A helical minibinder against a Bacteroides xylanisolvens glycosyltransferase-like domain

The starting design was an 83-residue minibinder that laid its first two helices against the target, a glycosyltransferase subfamily 4-like N-terminal domain-containing protein from Bacteroides xylanisolvens. All structures and binding effects described here were computed, not measured.

Target sequence: MNILFLMKYYSLGGVEMVTNVLASRFLDNGCRVSIVSFIEPSNEILCRKDSRIIYYLLSGFNTSKKNIDQLRNILIEEKIDIVINQWGLPYVPIYVLKKASKGLSLKNIFSSS

Starting design: SERRRVIRFARLLLREVRREAEEIRDRPRLPRSALRYARAALALVRAALPEIAADPDDPDGREIVREYRRAEREVERIERRAQ

The two are predicted to dock like this:
């Protein structure tokens, strides 16, 4: 199973640390895990992440064609089955994912709080 | 099918929640990070429940709903112990 976490930020925070633990547990169970963020990550979280996680940076927090194309290429290259969206996500990730995943066989899970 | 994929995903998460709950239930002090992890995993399963339960005749879907409820009650029980 190929899992992608779609995040606004990837820095040292409670949500990011939990995501790293979830990702490591999925990896231990034979999954593949990608993390994608819209905003540039902190150096500290990149040093702390499980080295098996594949990380990608998009081009800012917006609904640009560049972001849509970048995310679509990742979804296809990594053969993503499931996308996990962050809690309380604003419309930008929802819109970008909807456009990027058009015609793809994957499931989007929104975790709201 | 996409529902089959979501069921596999939920089953994996519930296994992780059970492992965490078993590890922490007998600890003298509630490990805050382990509880946060278990709650995050349960929240993902809860978000997936509408699709998992969409076919009431699917025994795999029914099993996930039952396991979710059991895991949620166990984590709640652990939390109350710390209060």

From the first helix, binder Phe9 reached into a hydrophobic patch formed by target Met1, Ile3, Phe26, Ile82, Ile84 and Ile109. From the second, binder Tyr37 lay against target Val21, Leu22 and Arg25. Salt bridges to target Asp81, Arg25 and Lys107 bordered these contacts. Each variant below swapped binder residues in the running best and was compared with it.

1. The first variant had aspartate in place of Glu2, which grazed target Ser105 and Leu106, and tyrosine in place of Arg19, which sat near the like charge of target Arg25. Its predicted grip was loosened. No reliable pose emerged, leaving unclear why removing an apparent repulsion brought no net benefit.

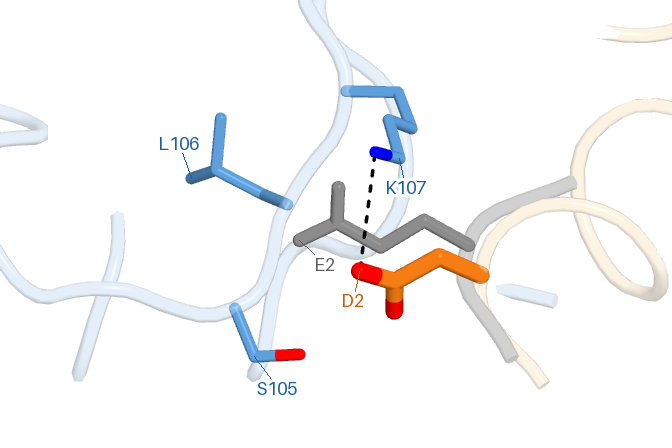
Aspartate in place of binder Glu2 near target Ser105, Leu106 and Lys107, with the old side chain gray, the new one orange and target residues blue. Only one of the repeated predictions is pictured each time, with dashes for its possible hydrogen bonds; the text counts only contacts that most of the models share.

2. Glutamine was put in place of Glu2, at the interface rim, and leucine in place of Glu51, the second helix's salt-bridge partner for target Lys107. The computed verdict was greatly reduced binding. The placement was uncertain, but leucine cannot pair with a charge, so losing that bridge may have contributed.

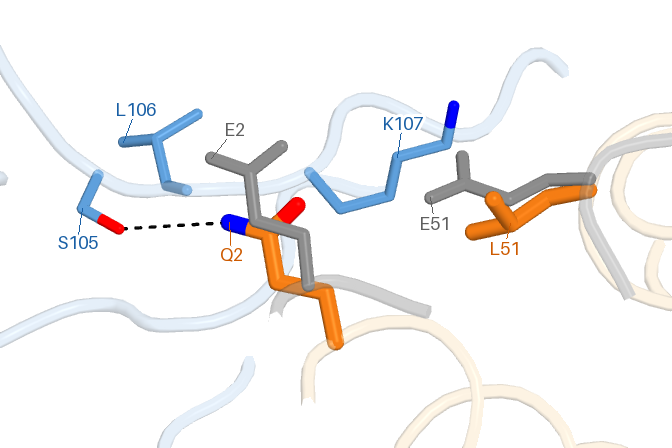
Glutamine in place of Glu2 and leucine in place of Glu51, with target Ser105, Leu106 and Lys107.

3. This variant carried tryptophan in place of Val6, threonine in place of both Phe9 and Leu12, and serine in place of Tyr37. Val6 had touched target Lys107, Leu12 target Phe26 and Asn29, and the aromatics their hydrophobic patches. The swaps were predicted to hurt binding severely. No dependable pose was found; small polar side chains probably left those patches poorly covered.

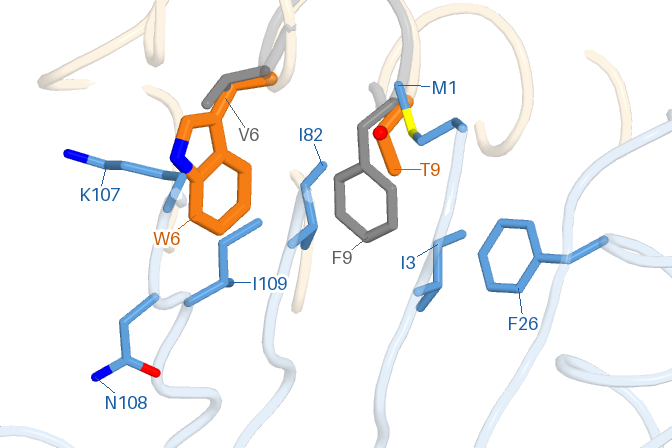
Threonine in place of Phe9 and tryptophan in place of Val6, overlaid on the earlier pose near target Phe26, Ile82 and Lys107.

4. Methionine went in place of Arg8, valine in place of Tyr37, phenylalanine in place of Leu44 and leucine in place of Ala47. Arg8 had rested on target Met1, Tyr37 on the Val21 patch and Leu44 on Ile84, while Ala47 brushed Ile109 and Phe110. The modelled hold loosened. The pose was unresolved, though crowding at positions 44 and 47 or lost coverage at 37 could have been responsible.

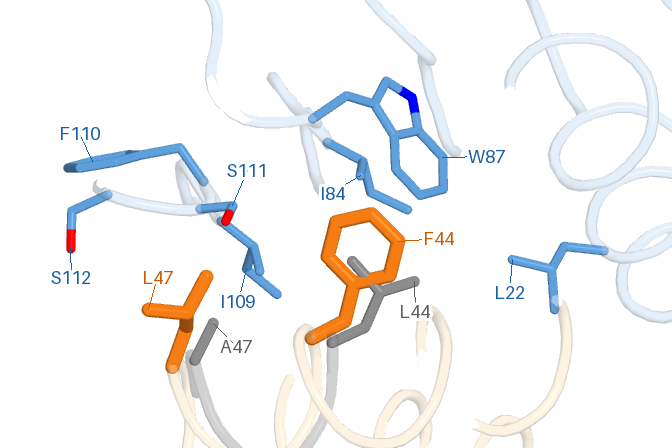
Phenylalanine in place of Leu44 and leucine in place of Ala47, near target Ile84, Ile109 and Phe110.

5. The binder received tyrosine in place of Leu13, which packed against target Phe26, and methionine in place of Arg36, which met target Val18. Its predicted grip was much weakened. The binder could not be placed with confidence, but a bulky ring with a hydroxyl may have fitted poorly beside Phe26.

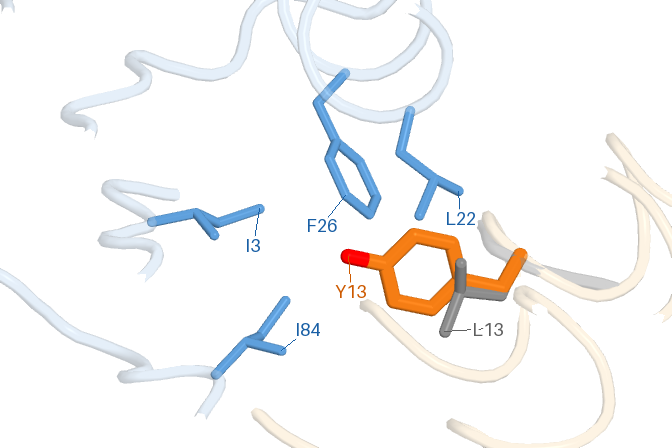
Tyrosine in place of Leu13, overlaid on the earlier pose beside target Leu22, Phe26 and Ile84.

6. Alanine stood in place of both Arg15, which hydrogen-bonded to target Asn29, and Arg36, the neighbour of target Val18. The prediction was sharply reduced binding, without a trustworthy pose. Alanine offers neither a side-chain hydrogen bond nor arginine's reach, and either loss may have mattered.

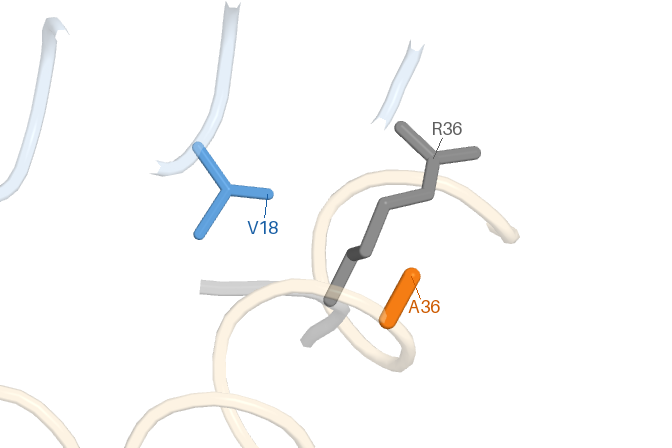
Alanine in place of Arg36, beside target Val18.

7. Isoleucine was set in place of Leu12, against target Phe26 and Asn29, and alanine in place of Glu79, a third-helix residue with no steady target contact. The pair helped predicted binding greatly and became the running best. Ile12 kept the same partners and Ala79 gained none, while binder Glu16 lost its hydrogen bond to target Asn29, and binder Glu20 and Tyr37 disengaged from target Arg25. The contacts did not explain the gain.

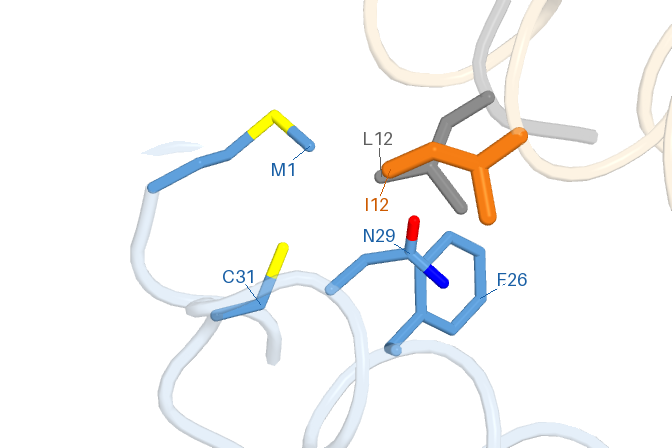
Isoleucine in place of Leu12, with target Met1, Phe26, Asn29 and Cys31.

8. Lysine was tried in place of Glu2, now hydrogen-bonded to target Ser105, with leucine in place of Phe9 in the main hydrophobic patch. The computed hold slackened. Lys2 merely packed against target Ser105, and Leu9 no longer reached target Ile3, Ile84 or Ile109, suggesting that it was too small for the site.

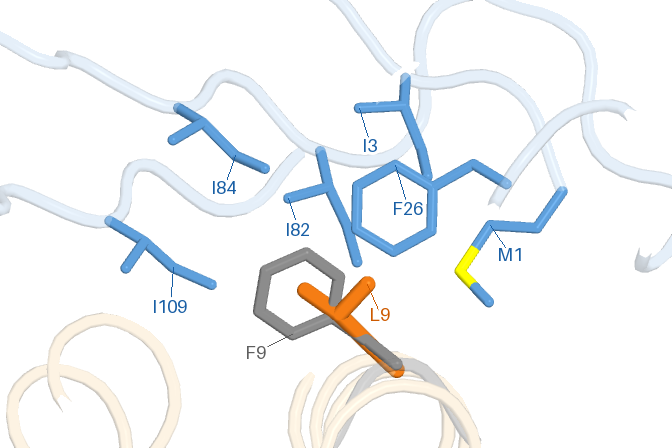
Leucine in place of Phe9, among target Met1, Ile3, Phe26, Ile82, Ile84 and Ile109.

9. The binder was altered by arginine in place of Glu16, which formed a salt bridge with target Arg25, and histidine in place of Leu44, on target Ile84. Its modelled grip was greatly loosened, and no clear pose remained. Likely causes were a positive charge facing Arg25 and a polar ring on a nonpolar surface.

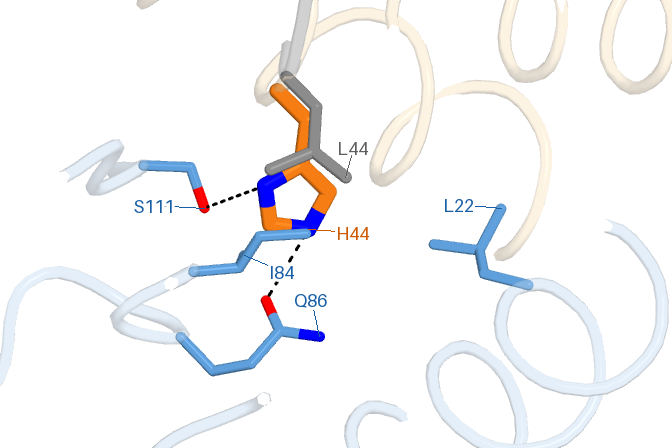
Histidine in place of Leu44, with target Leu22, Ile84, Gln86 and Ser111.

10. Lysine went in place of Arg5, the partner of target Asp81, and glycine in place of Ala47, which skimmed target Ile109 and Phe110. The verdict was improved predicted binding, and this variant became the running best. Both positions kept their contacts, while binder Glu2 gained a salt bridge with target Lys107. A small shift in seating may have allowed this, though neither swap could be credited alone.

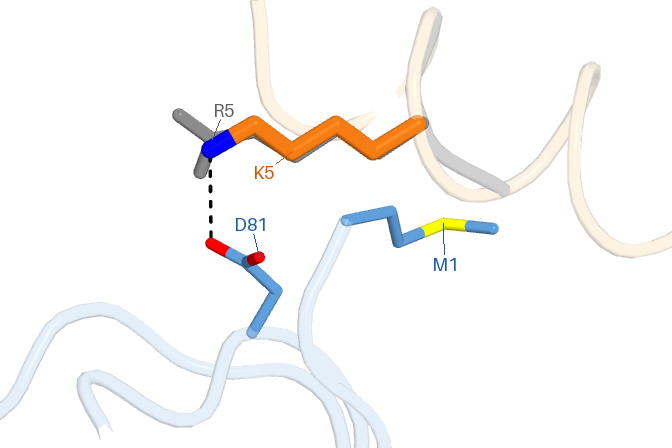
Lysine in place of Arg5, with target Met1 and Asp81.

11. Arginine was put in place of Glu2, which engaged target Ser105 and Lys107, and glutamine in place of Arg36, by now only grazing target Gly14 and Val18. The change was about neutral for predicted binding and was not kept. Arg2 packed against target Leu106 and Lys107 and hydrogen-bonded to the Leu106 backbone; Gln36 met target Val18, and binder Ala40 met target Trp87. These contacts perhaps offset the lost salt bridge.

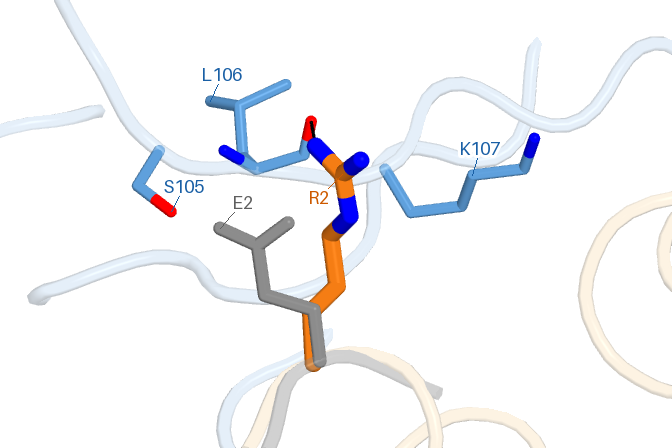
Arginine in place of Glu2, with target Ser105, Leu106 and Lys107.

12. Arginine returned in place of Lys5, opposite target Asp81, alongside threonine in place of Leu44, which touched target Ile84 and Ser111. The expected hold loosened. Arg5 kept the salt bridge, and Thr44 still touched Ile84 while hydrogen-bonding to Ser111, but binder Glu2 lost its bridge to target Lys107 and binder Arg8 left target Met1. The new bond apparently could not repay those losses and the reduced nonpolar bulk.

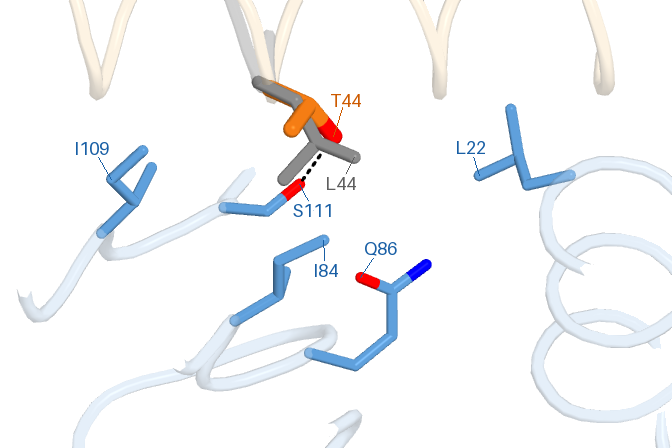
Threonine in place of Leu44, with target Leu22, Ile84 and Ser111.

13. This variant combined arginine in place of Glu2, threonine in place of Glu20, phenylalanine in place of Tyr37 and glycine in place of Ala43. Glu2 had engaged target Ser105 and Lys107, Glu20 nothing steadily, and Tyr37 target Val21 and Leu22, while Ala43 brushed target Phe110 and Ser111. The predicted grip tightened, giving a new running best. Arg2 lay on target Leu106 and Lys107, Thr20 hydrogen-bonded to target Arg25, and Phe37 added packing against Arg25. Gly43 formed a backbone-to-backbone hydrogen bond with target Ser112, perhaps because losing the methyl group allowed a closer approach. Binder Glu16 also regained its bond to target Asn29, and binder Leu44 reached target Leu22.

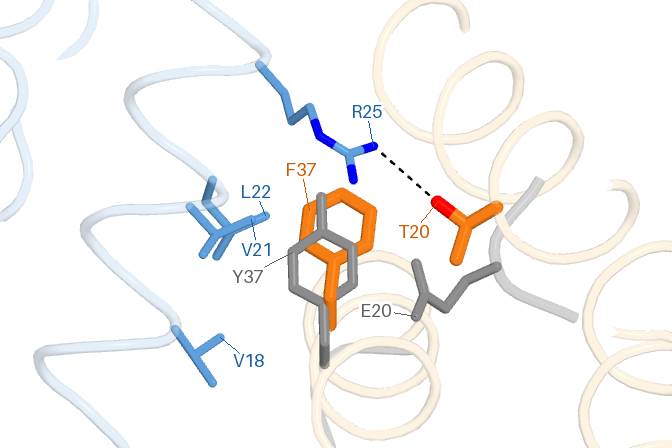
Phenylalanine in place of Tyr37 and threonine in place of Glu20, with target Val18, Val21, Leu22 and Arg25.

14. Isoleucine was placed in the main patch in place of Phe9, with glycine in place of Ala40, phenylalanine in place of Gly47 and methionine in place of Glu51. Ala40 had lightly touched target Val18, Leu22 and Ser111, Gly47 had skimmed Ile109, Phe110 and Ser112, and Glu51 had paired with Lys107. The computed verdict was much reduced binding. Ile9 lost target Ile82, Ile84 and Ile109, Gly40 only grazed Val18, and Met51 had no steady partner. New packing of Phe47 on target Phe110, Ser111 and Ser112 seemingly could not compensate.

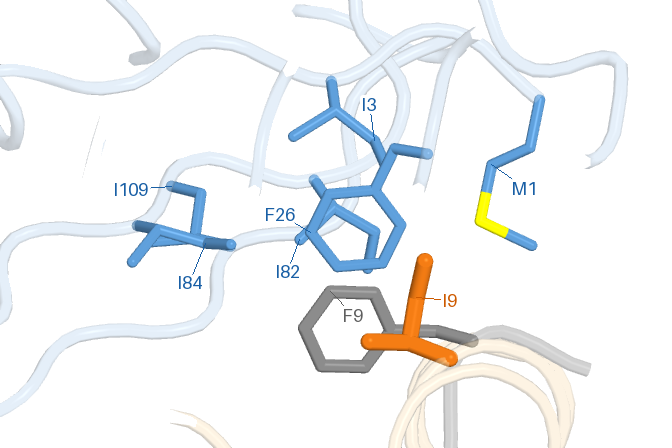
Isoleucine in place of Phe9, among target Met1, Ile3, Phe26, Ile82, Ile84 and Ile109.

15. Tyrosine came back in place of Phe37, on target Val21, Leu22 and Arg25, with leucine in place of Ala41, which just reached target Leu22. The swaps hurt predicted binding. Leu41 packed against Leu22, while Tyr37 now lay on target Val18 and Val21. Despite new contacts elsewhere, binder Glu16 and Thr20 lost their hydrogen bonds to target Asn29 and Arg25. Tyrosine had reached Leu22 in earlier designs, so the larger Leu41 may have displaced it.

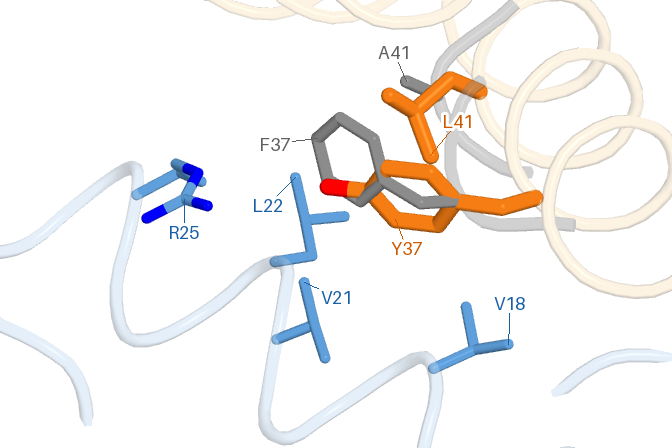
Tyrosine in place of Phe37 and leucine in place of Ala41, with target Val18, Val21, Leu22 and Arg25.

16. Serine was put in place of Ile12, against target Phe26 and Asn29, and phenylalanine in place of Glu16, which bonded to target Arg25 and Asn29. The modelled hold loosened greatly. No credible pose was obtained, but a polar residue facing Phe26 and a nonpolar one facing Arg25 plausibly mismatched both sites.

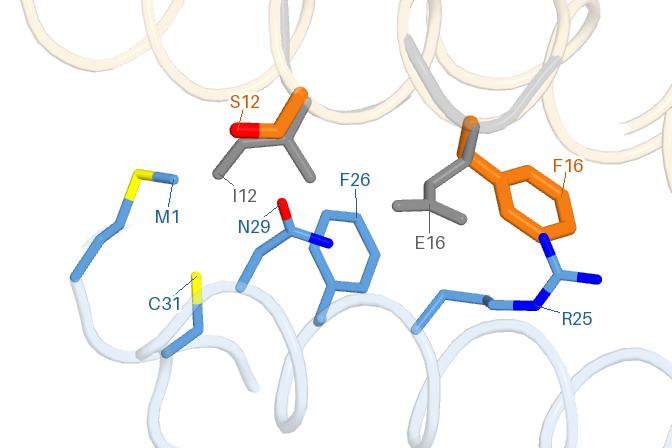
Phenylalanine in place of Glu16 and serine in place of Ile12, overlaid on the earlier pose near target Arg25, Phe26 and Asn29.

The best design overall was variant 13, which also carried the swaps of variants 7 and 10. It was predicted to bind far better than the starting design, through a confidently modelled interface.

Final design: SRRRKVIRFARILLREVRRTAEEIRDRPRLPRSALRFARAALGLVRGALPEIAADPDDPDGREIVREYRRAEREVERIARRAQ

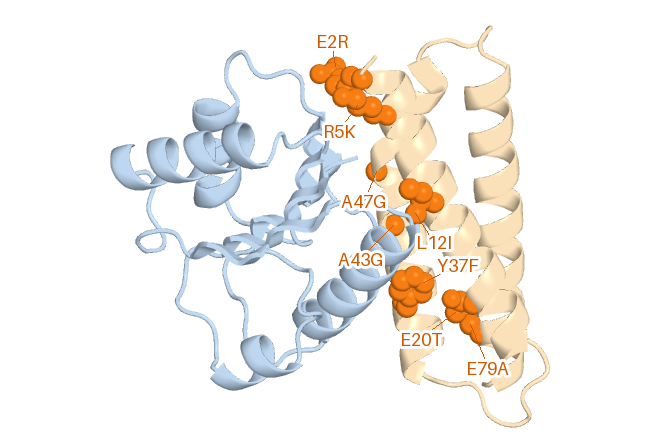
The final complex, with the target pale blue, the binder pale orange and side chains that differ from the start as orange spheres.

Because swaps always came in groups, preferences at single positions remain inferences. The predictions favoured a hydrophobic centre: phenylalanine at binder position 9 to span the target's Phe26 patch, aliphatic residues at 12, 13 and 44, and an aromatic ring at 37 over target Val21 and Leu22. Around it they favoured a positive charge at 5 for target Asp81, glutamate at 16 and 51 for target Arg25 and Lys107, and hydrogen-bonding side chains at 15 and 20 for target Asn29 and Arg25. Small residues suited 41, 43 and 47, while position 2 accommodated either charge. On this computed evidence, a binder should avoid shrinking Phe9, placing polar side chains on the hydrophobic centre, crowding the second helix's contact face, or giving up the glutamates at 16 and 51.